Target, a protein tyrosine phosphatase from Cyanophyceae: MKRVMFVCKQNSARSQMAEGFTRALGGRSIEVTSSGLQSSFVQPLAIAVMAEVGIDISGQTSKPLSDFQPENFDIVISLCGCGVNLPESWLLRDIFEDWQLDDPAGQPIETFRRVRDEIKARVSALVSTHAPGDEEKSPPGSGPVQTAIV

Starting antibody Fv, numbered sequentially along each chain: VH: EVQLVESGGGLVQPGGSLRLSCAASGFDLEYFAMNWVRQAPGKGLEWVGEIDSPKNGYTTHYAESVKGRFTISRDDSKNSLYLQMNSLKTEDTAVYYCARARDVTIGGEEHMVRLAPWGQGTTVTVSS VL: DIVMTQTPLSLSVTPGQPASISCKSSQSLLKSNGHTYLNWVLQKPGQSPQRLIYEVSKRDSGVPDRFSGSGSGTDFTLKISRVEAEDVGVYYCMQSVEYSTFGQGTKLEIK

The predicted pose of the binder on its target:
């Protein structure tokens, strides 16, 4: 079980979309949440573009990073290029990455779609690295007893 | 709960060799750079060298005073750091500490986190 | 090598009084990312070193707020607003721009 924290400035779009994809793709191998340097609200366009790909994030909330303890996370990902503003304890988790994604807030829906698709690609890679056993299931009947021989 | 424990210190004659170990717990060594720092009796702290993480190719750097004589290595599967000391001199007499470090990339630039936490130290005495 | 120079090398302080330690570096510790990599490390008697302050003025977890760091460029100061008996030990400044280099240490004693 890997515990993942996604952080951006306001936890309104990028980190919410990343949480949504990770929850959808990570199965039970990954425990995920998101937060911001400040709390705000989930952007309606983020909800809309995630719904276009079949993921409902309307129940997610914007939360401040200060509500969380860094010791409870293994992987910390900053989405904003603002990771130097995180307390050092968050930089010292086993894995820290900074993805430097464009901020779609205040931009047209096309920007939200582009950033969403970039987040999907990066989350897919993250999940493949840290949860391949759960996502790469054995075929049904992978046990030798039930295997249909030629 | 993050801890570093050094071992392998002892008495050795000049020209001899000794291998120090540093066992890490509470974090996975493979994600971090690791350092050796020493302190001669009654003296201040002296940086000895650093070994980077596997992601950064295990690169090593040494203080000029030990270059060519000391070799830092790591075994991430054992969560352990090592210092091989050869051609020892009396001025190598010191308490040797390991300490954790990390460079992270943020905004395309390195951000440097150095030397927290430290181990408890192991004593090396080089004497005739 | 970046040379770190501390003054004074020894302090004797009455409990409850302030203490101040100066550190100068041979070159700027400011990096292009806008951060300054100056640290303070304390070694209490019989103990291993522990970092107190990083990035000039940021206290490590559990470090009392009577410790404060300041400075910029090449000139830095550690202050203890009210010295307590538990503060005895040797204080080192340390740069972390290019690996690590330490000052000579300042021994703090209680009078």
């Amino acid at each position: 079980m890997k515990r993942v924290m996604f952080v951006c400035k306001q936890n309104s779009a990028r980190s919410q979309m990343a949480e949504g994809f990770t929850r959808a793709l990570g199965g039970r191998s990954i425990e995920v949440t998101s937060s911001g340097l400040q709390s705000s609200f989930v952007q309606p366009l983020a909800i809309a573009v995630m719904a276009e790909v079949g993921i409902d994030i309307s129940g997610q909330t914007s939360k401040p990073l200060s509500d969380f303890q860094p010791e409870n996370f293994d992987i910390v990902i900053s989405l904003c290029g603002c990771g130097v503003n995180l307390p050092e304890s968050w930089l010292l988790r086993d894995i820290f990455e900074d993805w430097q994604l464009d901020d779609p807030a205040g931009q047209p829906i096309e920007t939200f779609r582009r950033v969403r698709d970039e987040i999907k690609a990066r989350v897919s890679a993250l999940v493949s690295t840290h949860a391949p056993g759960d996502e790469e299931k054995s075929p049904p009947g992978s046990g030798p007893v039930q295997t249909a021989i030629v | 709960e993050v801890q570093l424990v050094e071992s392998g210190g002892g008495l050795v004659q000049p020209g001899g060799s000794l291998r120090l170990s540093c066992a890490a717990s509470g974090f996975d060594l493979e994600y971090f750079a690791m350092n050796w720092v020493r302190q001669a009796p009654g003296k201040g702290l002296e940086w000895v060298g650093e070994i980077d993480s596997p992601k950064n190719g295990y690169t090593t750097h040494y203080a000029e005073s030990v270059k060519g004589r000391f070799t830092i290595s790591r075994d991430d599967s054992k969560n352990s750091l090592y210092l091989q000391m050869n051609s020892l001199k009396t001025e190598d007499t010191a308490v040797y500490y390991c300490a954790r470090a990390r460079d992270v990339t943020i905004g395309g630039e390195e951000h440097m986190v150095r030397l927290a936490p430290w181990g408890q130290g192991t004593t090396v005495t080089v004497s005739s | 090598d970046i040379v770190m120079t501390q003054t004074p090398l020894s302090l004797s302080v009455t409990p409850g009084q302030p203490a101040s330690i100066s550190c100068k570096s041979s070159q700027s510790l400011l990096k292009s990312n806008g951060h300054t990599y100056l640290n303070w490390v304390l070694q209490k008697p019989g103990q291993s070193p522990q970092r107190l302050i990083y990035e000039v003025s940021k206290r490590d977890s559990g470090v009392p707020d009577r410790f404060s760091g300041s400075g910029s460029g090449t000139d830095f100061t550690l202050k203890i607003s009210r010295v307590e008996a538990e503060d005895v030990g040797v204080y080192y400044c340390m740069q972390s721009v290019e690996y690590s280099t330490f000052g000579q240490g300042t021994k703090l004693e209680i009078k």

Every structure and binding effect described here is a computer prediction rather than a measurement.

What does VH Y31M, in CDR-H1, do to the starting design?

Prediction: It is expected to hurt. VH Y31 rests against target D94 and I95, whereas the mutant cannot be placed reliably on the target, so its contacts are unknown. A flexible methionine may be a poor substitute for the rigid, polar-tipped ring. The starting design remains the baseline.

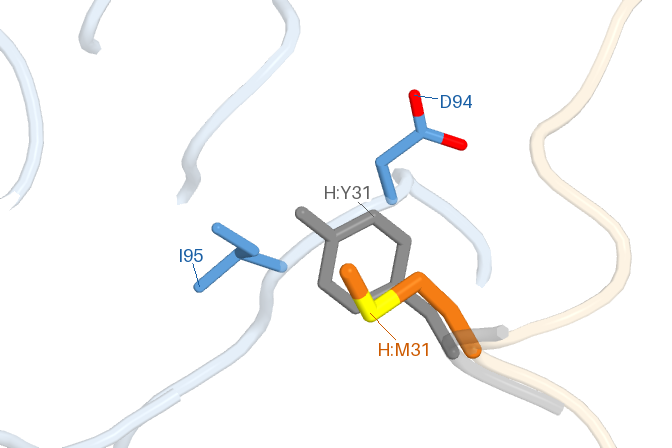
VH Y31M beside target D94 and I95, with the old side chain in gray, the new one in orange and target residues in blue. Throughout, dashed lines are the polar contacts of just the one model drawn; the text counts only contacts that most of the models share.

How does VH V113I, in CDR-H3, compare with the baseline?

Prediction: Predicted binding is stronger. Valine touches target E88 and L92, and isoleucine keeps both contacts while also reaching target L91. Its extra carbon probably covers more of these two helical leucines, outweighing the loss of the contact between VH H111 and target V84. VH V113I joins the baseline.

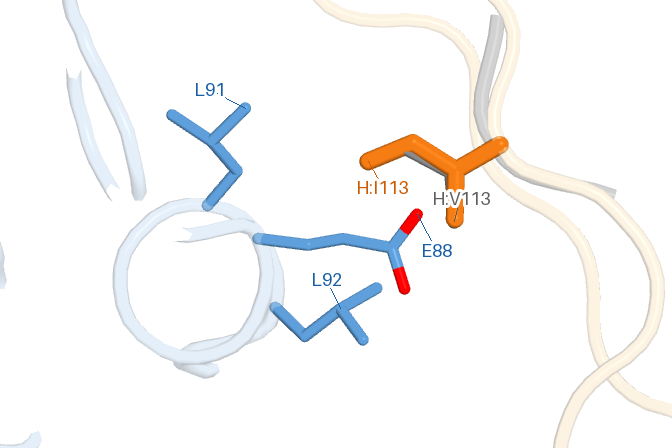
VH V113I with target E88, L91 and L92.

What happens with VH R102K+H111Y, both in CDR-H3?

Prediction: The pair is computed to be favorable. Like the arginine, VH K102 hydrogen-bonds to the backbone of target L91, R93 and D94, and it adds packing against target L92. VH Y111 lies against target L91, which the histidine only grazes. Both changes plausibly improve coverage of the leucines, but neither can be credited separately. Both are carried forward.

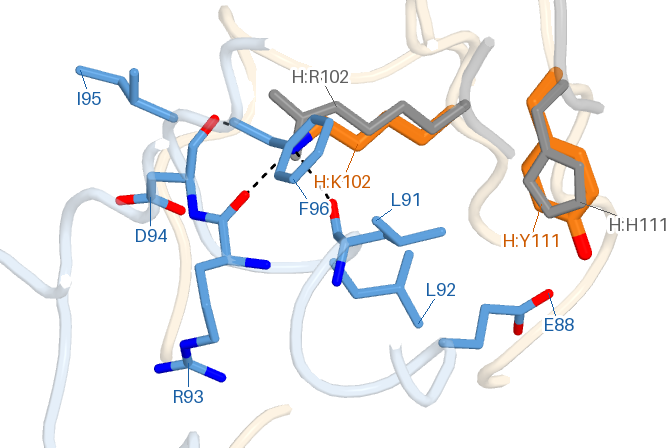
VH R102K+H111Y with target E88 and L91 through F96.

How does the design respond to VH D28H+R100L, in CDR-H1 and CDR-H3 respectively?

Prediction: This mutant is expected to be a much weaker binder. Histidine removes a negative charge close to target D94 while still touching and hydrogen-bonding to that residue, and leucine only brushes target L92, as the arginine does. However, the pose shifts: VH F32 leaves target D94, and VH K102 loses its bond to the target L91 backbone and its packing on L92. These losses may outweigh any relief of repulsion, though which change causes them is unclear. Neither is kept.

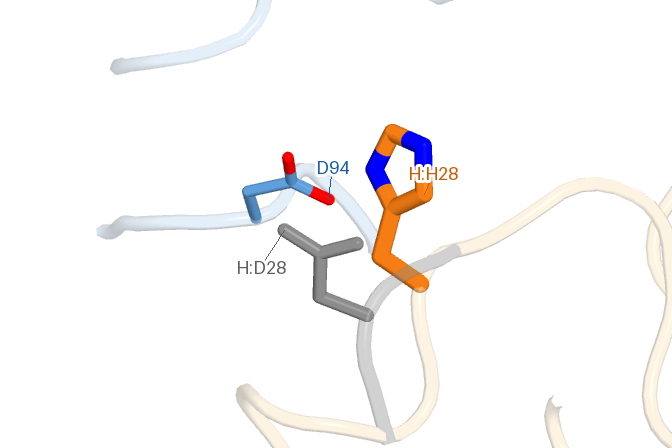
The VH D28H change with target D94.

What is the effect of VH Y31F, which removes the tyrosine hydroxyl?

Prediction: The change is computed to be unfavorable. Phenylalanine sits against target D94 and I95 just as tyrosine does, so the contacts do not explain the difference. The hydroxyl may suit the partly polar surroundings, although no hydrogen bond from it to the target is seen. The baseline keeps tyrosine.

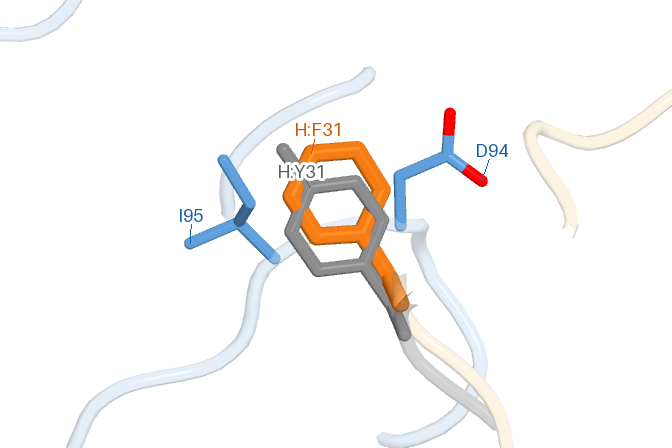
VH Y31F with target D94 and I95.

Where does VH Y31V+K102H stand against the baseline?

Prediction: Predicted binding is far weaker. Valine touches target D94 but no longer reaches I95. Histidine stays against target L92 but makes none of the lysine's hydrogen bonds to the target backbone, and VH D28 and F32 also lose their hold on target D94. Both new side chains may be too short for their roles, but their effects cannot be separated. The baseline stands.

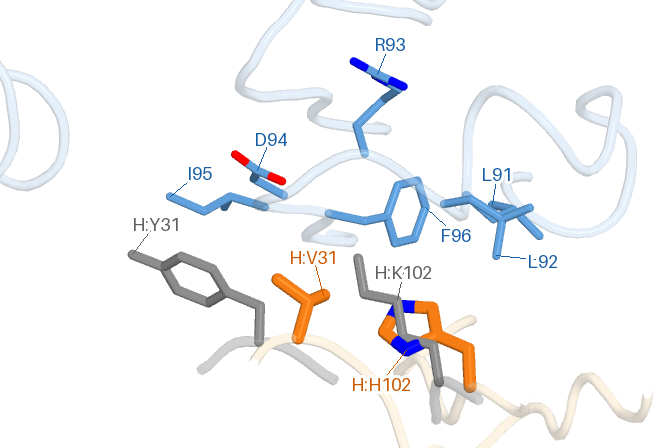
VH Y31V+K102H with target L91 through F96.

What follows from VH I113M, which puts an unbranched side chain beside the target's leucines?

Prediction: It is expected to hurt considerably. Methionine meets the same target residues as isoleucine, E88, L91 and L92, but VH K102 loses its hydrogen bond to the target L91 backbone. One inference is that the stiffer isoleucine helps hold this part of the interface in register. Isoleucine stays.

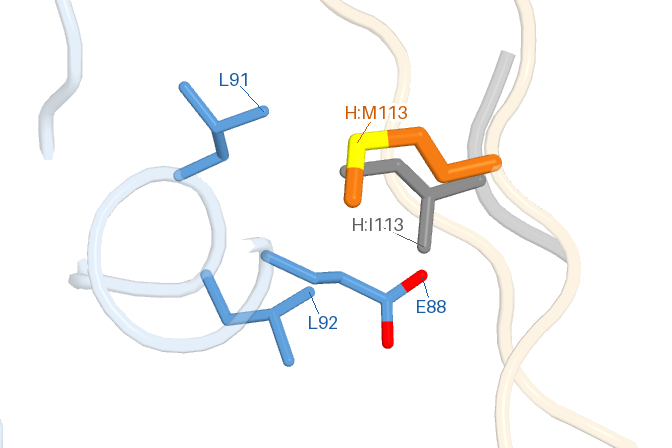
VH I113M with target E88, L91 and L92.

How does VH F32L, in CDR-H1, fare?

Prediction: It is computed to be strongly unfavorable. The phenylalanine ring lies against target L92 and D94, while leucine makes no lasting contact with the target. VH R100 now packs against target L92, but both VH D28 and K102 lose their hydrogen bonds to target D94. The ring therefore seems to support the neighboring polar contacts as well as filling space, and the baseline retains it.

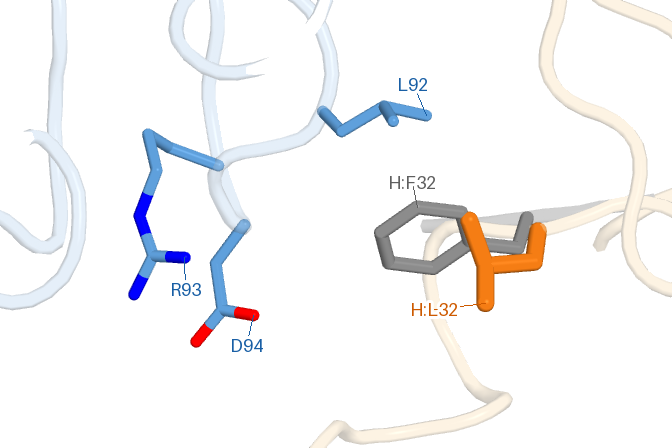
VH F32L with target L92, R93 and D94.

What does VH R100N, a shorter and neutral residue in CDR-H3, do?

Prediction: The mutant is expected to be a weaker binder. Arginine only grazes target L92, and asparagine has no persistent target contact. Elsewhere, VH D28 gains a salt bridge to target K2 but stops packing against target D94. With so little direct contact, the arginine may act through its charge or by shaping the loop. The change is dropped.

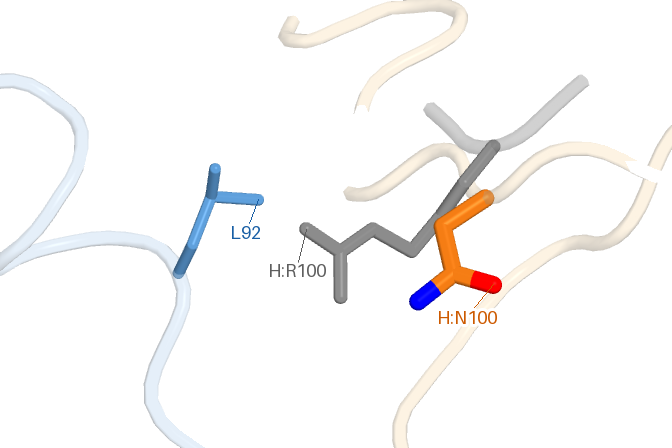
VH R100N with target L92.

How does VH I113L, which moves the side chain's branch point, affect the design?

Prediction: Predicted binding is much weaker. Leucine still touches target E88, L91 and L92, yet other contacts give way. VH K102 loses its bond to the target L91 backbone, VH Y111 comes off that same leucine, and VH D28 no longer packs against target D94. Since the two isomers match in size, shape is the likely cause: leucine, like methionine, lacks a branch at the beta carbon. The baseline is unchanged.

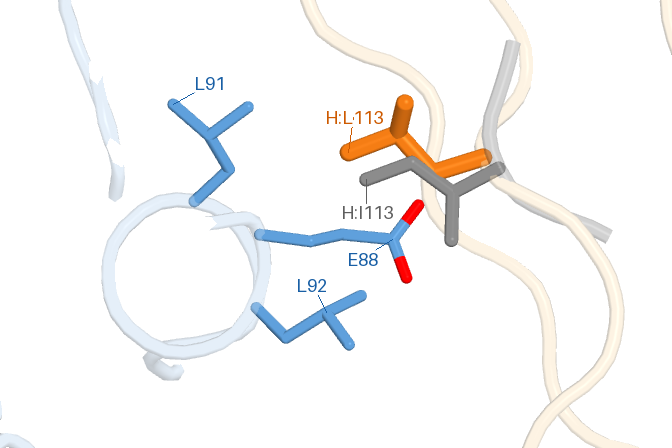
VH I113L with target E88, L91 and L92.

What comes of VH A116V, near the end of CDR-H3?

Prediction: This change is expected to help. Alanine makes no consistent contact with the target, whereas valine reaches target L92. The added methyl groups probably bury more of this leucine, which VH F32, K102 and I113 already touch. VH A116V becomes part of the baseline.

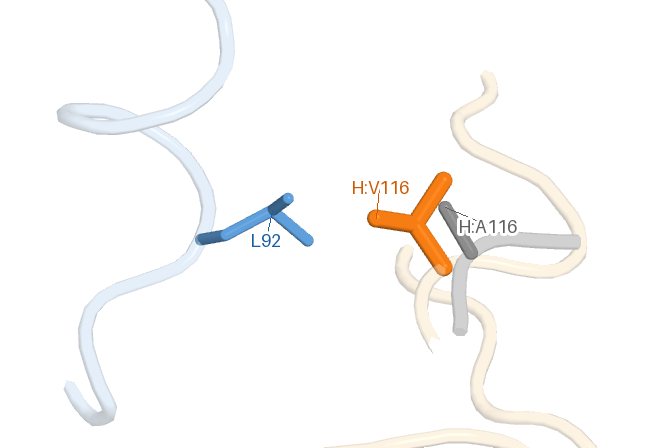
VH A116V with target L92.

How does VH G107Y+H111-site change Y111D, that is VH G107Y+Y111D, compare with the baseline?

Prediction: The pair is computed to be highly unfavorable. In the baseline, the VH G107 backbone hydrogen-bonds to target D98, while VH Y111 hydrogen-bonds to target E88 and lies against E88 and L91. The mutant has no dependable pose, so any explanation is tentative. Tyrosine may not fit where glycine allows a tight turn, and aspartate would bring a negative charge toward target E88. Neither change is adopted.

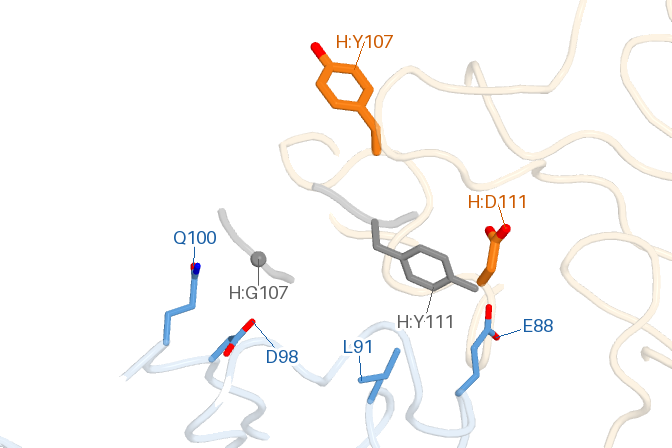
VH G107Y+Y111D laid onto the baseline's pose, with target E88, L91, D98 and Q100.

What happens with VH R100M, which keeps a long side chain but removes its charge?

Prediction: It is expected to hurt. Methionine skims target L92 much as arginine does, and VH D28 loses its packing against target D94. The direct contacts explain little, but the result agrees with the asparagine mutant in suggesting an indirect role for the arginine, which stays.

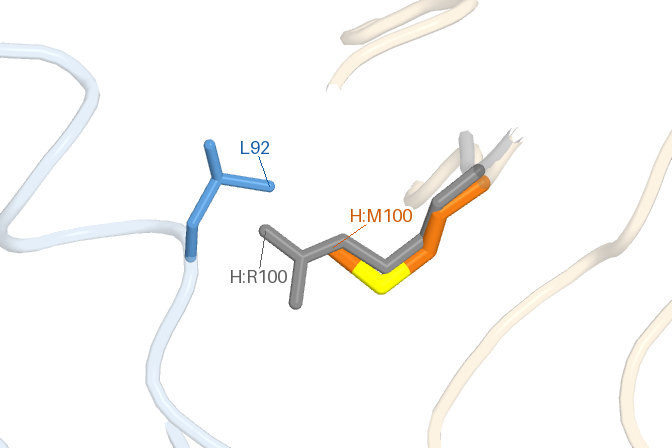
VH R100M with target L92.

What is the effect of VH F27W+V116S, in CDR-H1 and CDR-H3 respectively?

Prediction: Predicted binding is weaker. Tryptophan loses the phenylalanine's faint contact with target D94, and serine gives up the valine's packing against target L92. VH D28 and F32 also lose their contacts with target D94. A small polar serine probably suits the leucine poorly, and the larger ring may disturb CDR-H1, but the share of each is unknown. The baseline keeps both of its residues.

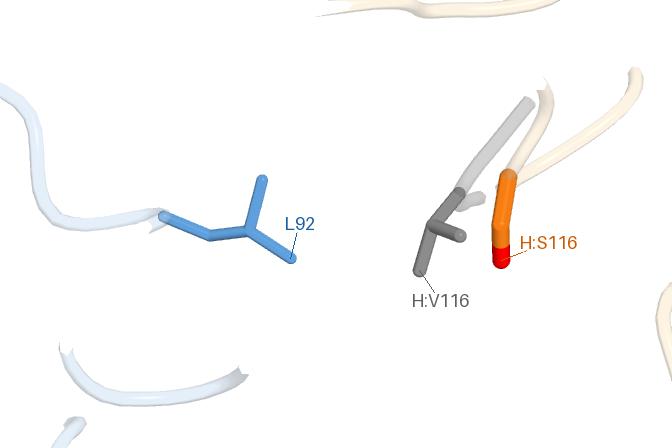
The VH V116S change with target L92.

How does the design respond to VH Y31T, which offers a hydroxyl on a short side chain?

Prediction: The change is computed to be unfavorable. Threonine touches target D94 and gains a hydrogen bond to its backbone, but it misses target I95, and VH K102 loses its own bond to the target D94 backbone. The new bond apparently does not repay these losses. Tyrosine remains in the baseline.

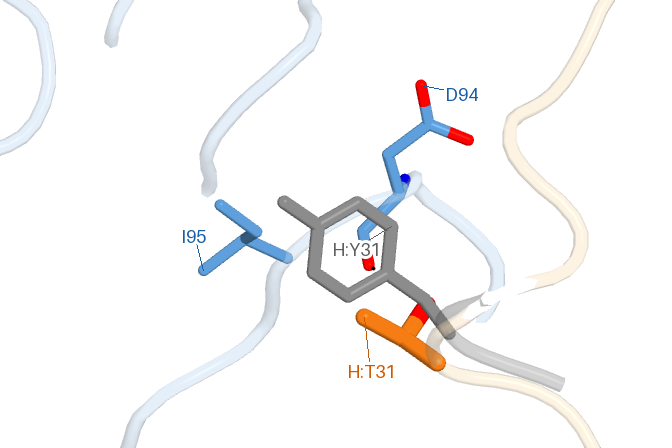
VH Y31T with target D94 and I95.

What does VH K102I, with its branched, nonpolar side chain, do?

Prediction: This mutant is expected to be a far weaker binder. Lysine hydrogen-bonds to the backbone of target L91, R93 and D94 and rests against L92. No trustworthy pose emerges for the mutant, but an isoleucine side chain cannot donate hydrogen bonds, which is a likely reason for the loss. Lysine is retained.

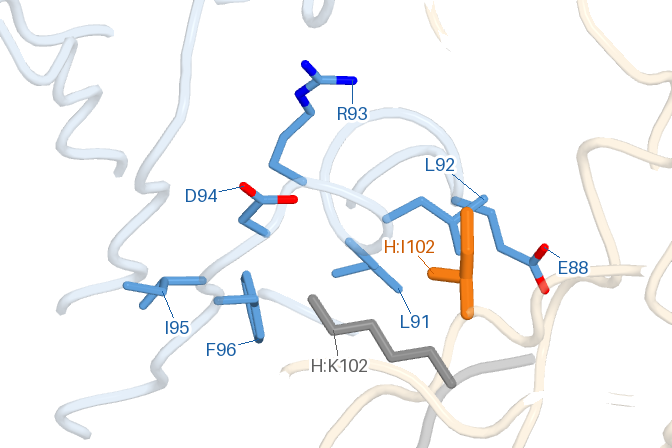
VH K102I laid onto the baseline's pose, with target E88 and L91 through F96.

The best design of the series carries VH R102K+H111Y+V113I+A116V with VL unchanged, and its predicted binding is far stronger than that of the starting design.

Its sequence: VH: EVQLVESGGGLVQPGGSLRLSCAASGFDLEYFAMNWVRQAPGKGLEWVGEIDSPKNGYTTHYAESVKGRFTISRDDSKNSLYLQMNSLKTEDTAVYYCARAKDVTIGGEEYMIRLVPWGQGTTVTVSS VL: DIVMTQTPLSLSVTPGQPASISCKSSQSLLKSNGHTYLNWVLQKPGQSPQRLIYEVSKRDSGVPDRFSGSGSGTDFTLKISRVEAEDVGVYYCMQSVEYSTFGQGTKLEIK

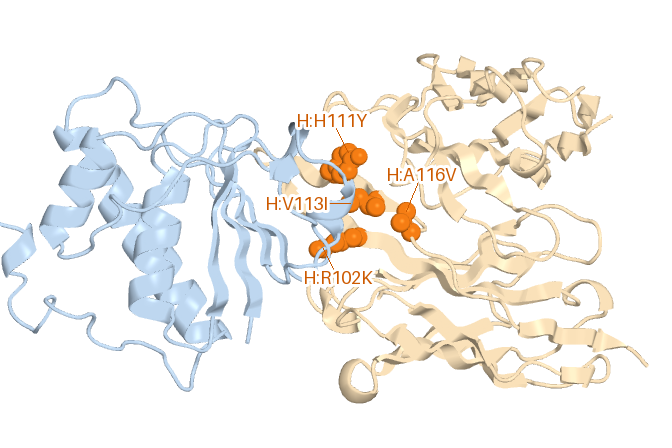
The whole final complex, with the target in pale blue, the binder in pale orange and the side chains of VH R102K+H111Y+V113I+A116V as orange spheres.

Against this target, the predictions favor a binder that covers the helical leucines L91 and L92 while hydrogen-bonding to the adjoining backbone. VH 102 does both and appears to need a long, positively charged donor, lysine in the best design. VH 113 favors isoleucine, which combines beta branching with more reach than valine, and VH 116 favors valine over alanine. Tyrosine at VH 111 covers target L91 and bonds to target E88, although its gain is seen only together with VH R102K.

Around target D94, the predictions favor aromatic side chains in CDR-H1, specifically tyrosine at VH 31 and phenylalanine at VH 32. Arginine is preferred at VH 100 despite its slight contact. The rest of the modelled interface is not tested by any single change: VH V104 meets target F96, VH I106 meets target G83, V84 and L91, and the backbones of VH G107 and G108 bond to target D98 and Q100. VL R51 forms a salt bridge with target E88, against which VL Y54 also rests.

The predictions argue against leucine or methionine at VH 113, against trading away the rings at VH 31 and 32, and against a nonpolar residue at VH 102. They also caution against judging a change by its own contacts alone, since several mutants that keep those contacts lose others nearby and are expected to bind more weakly.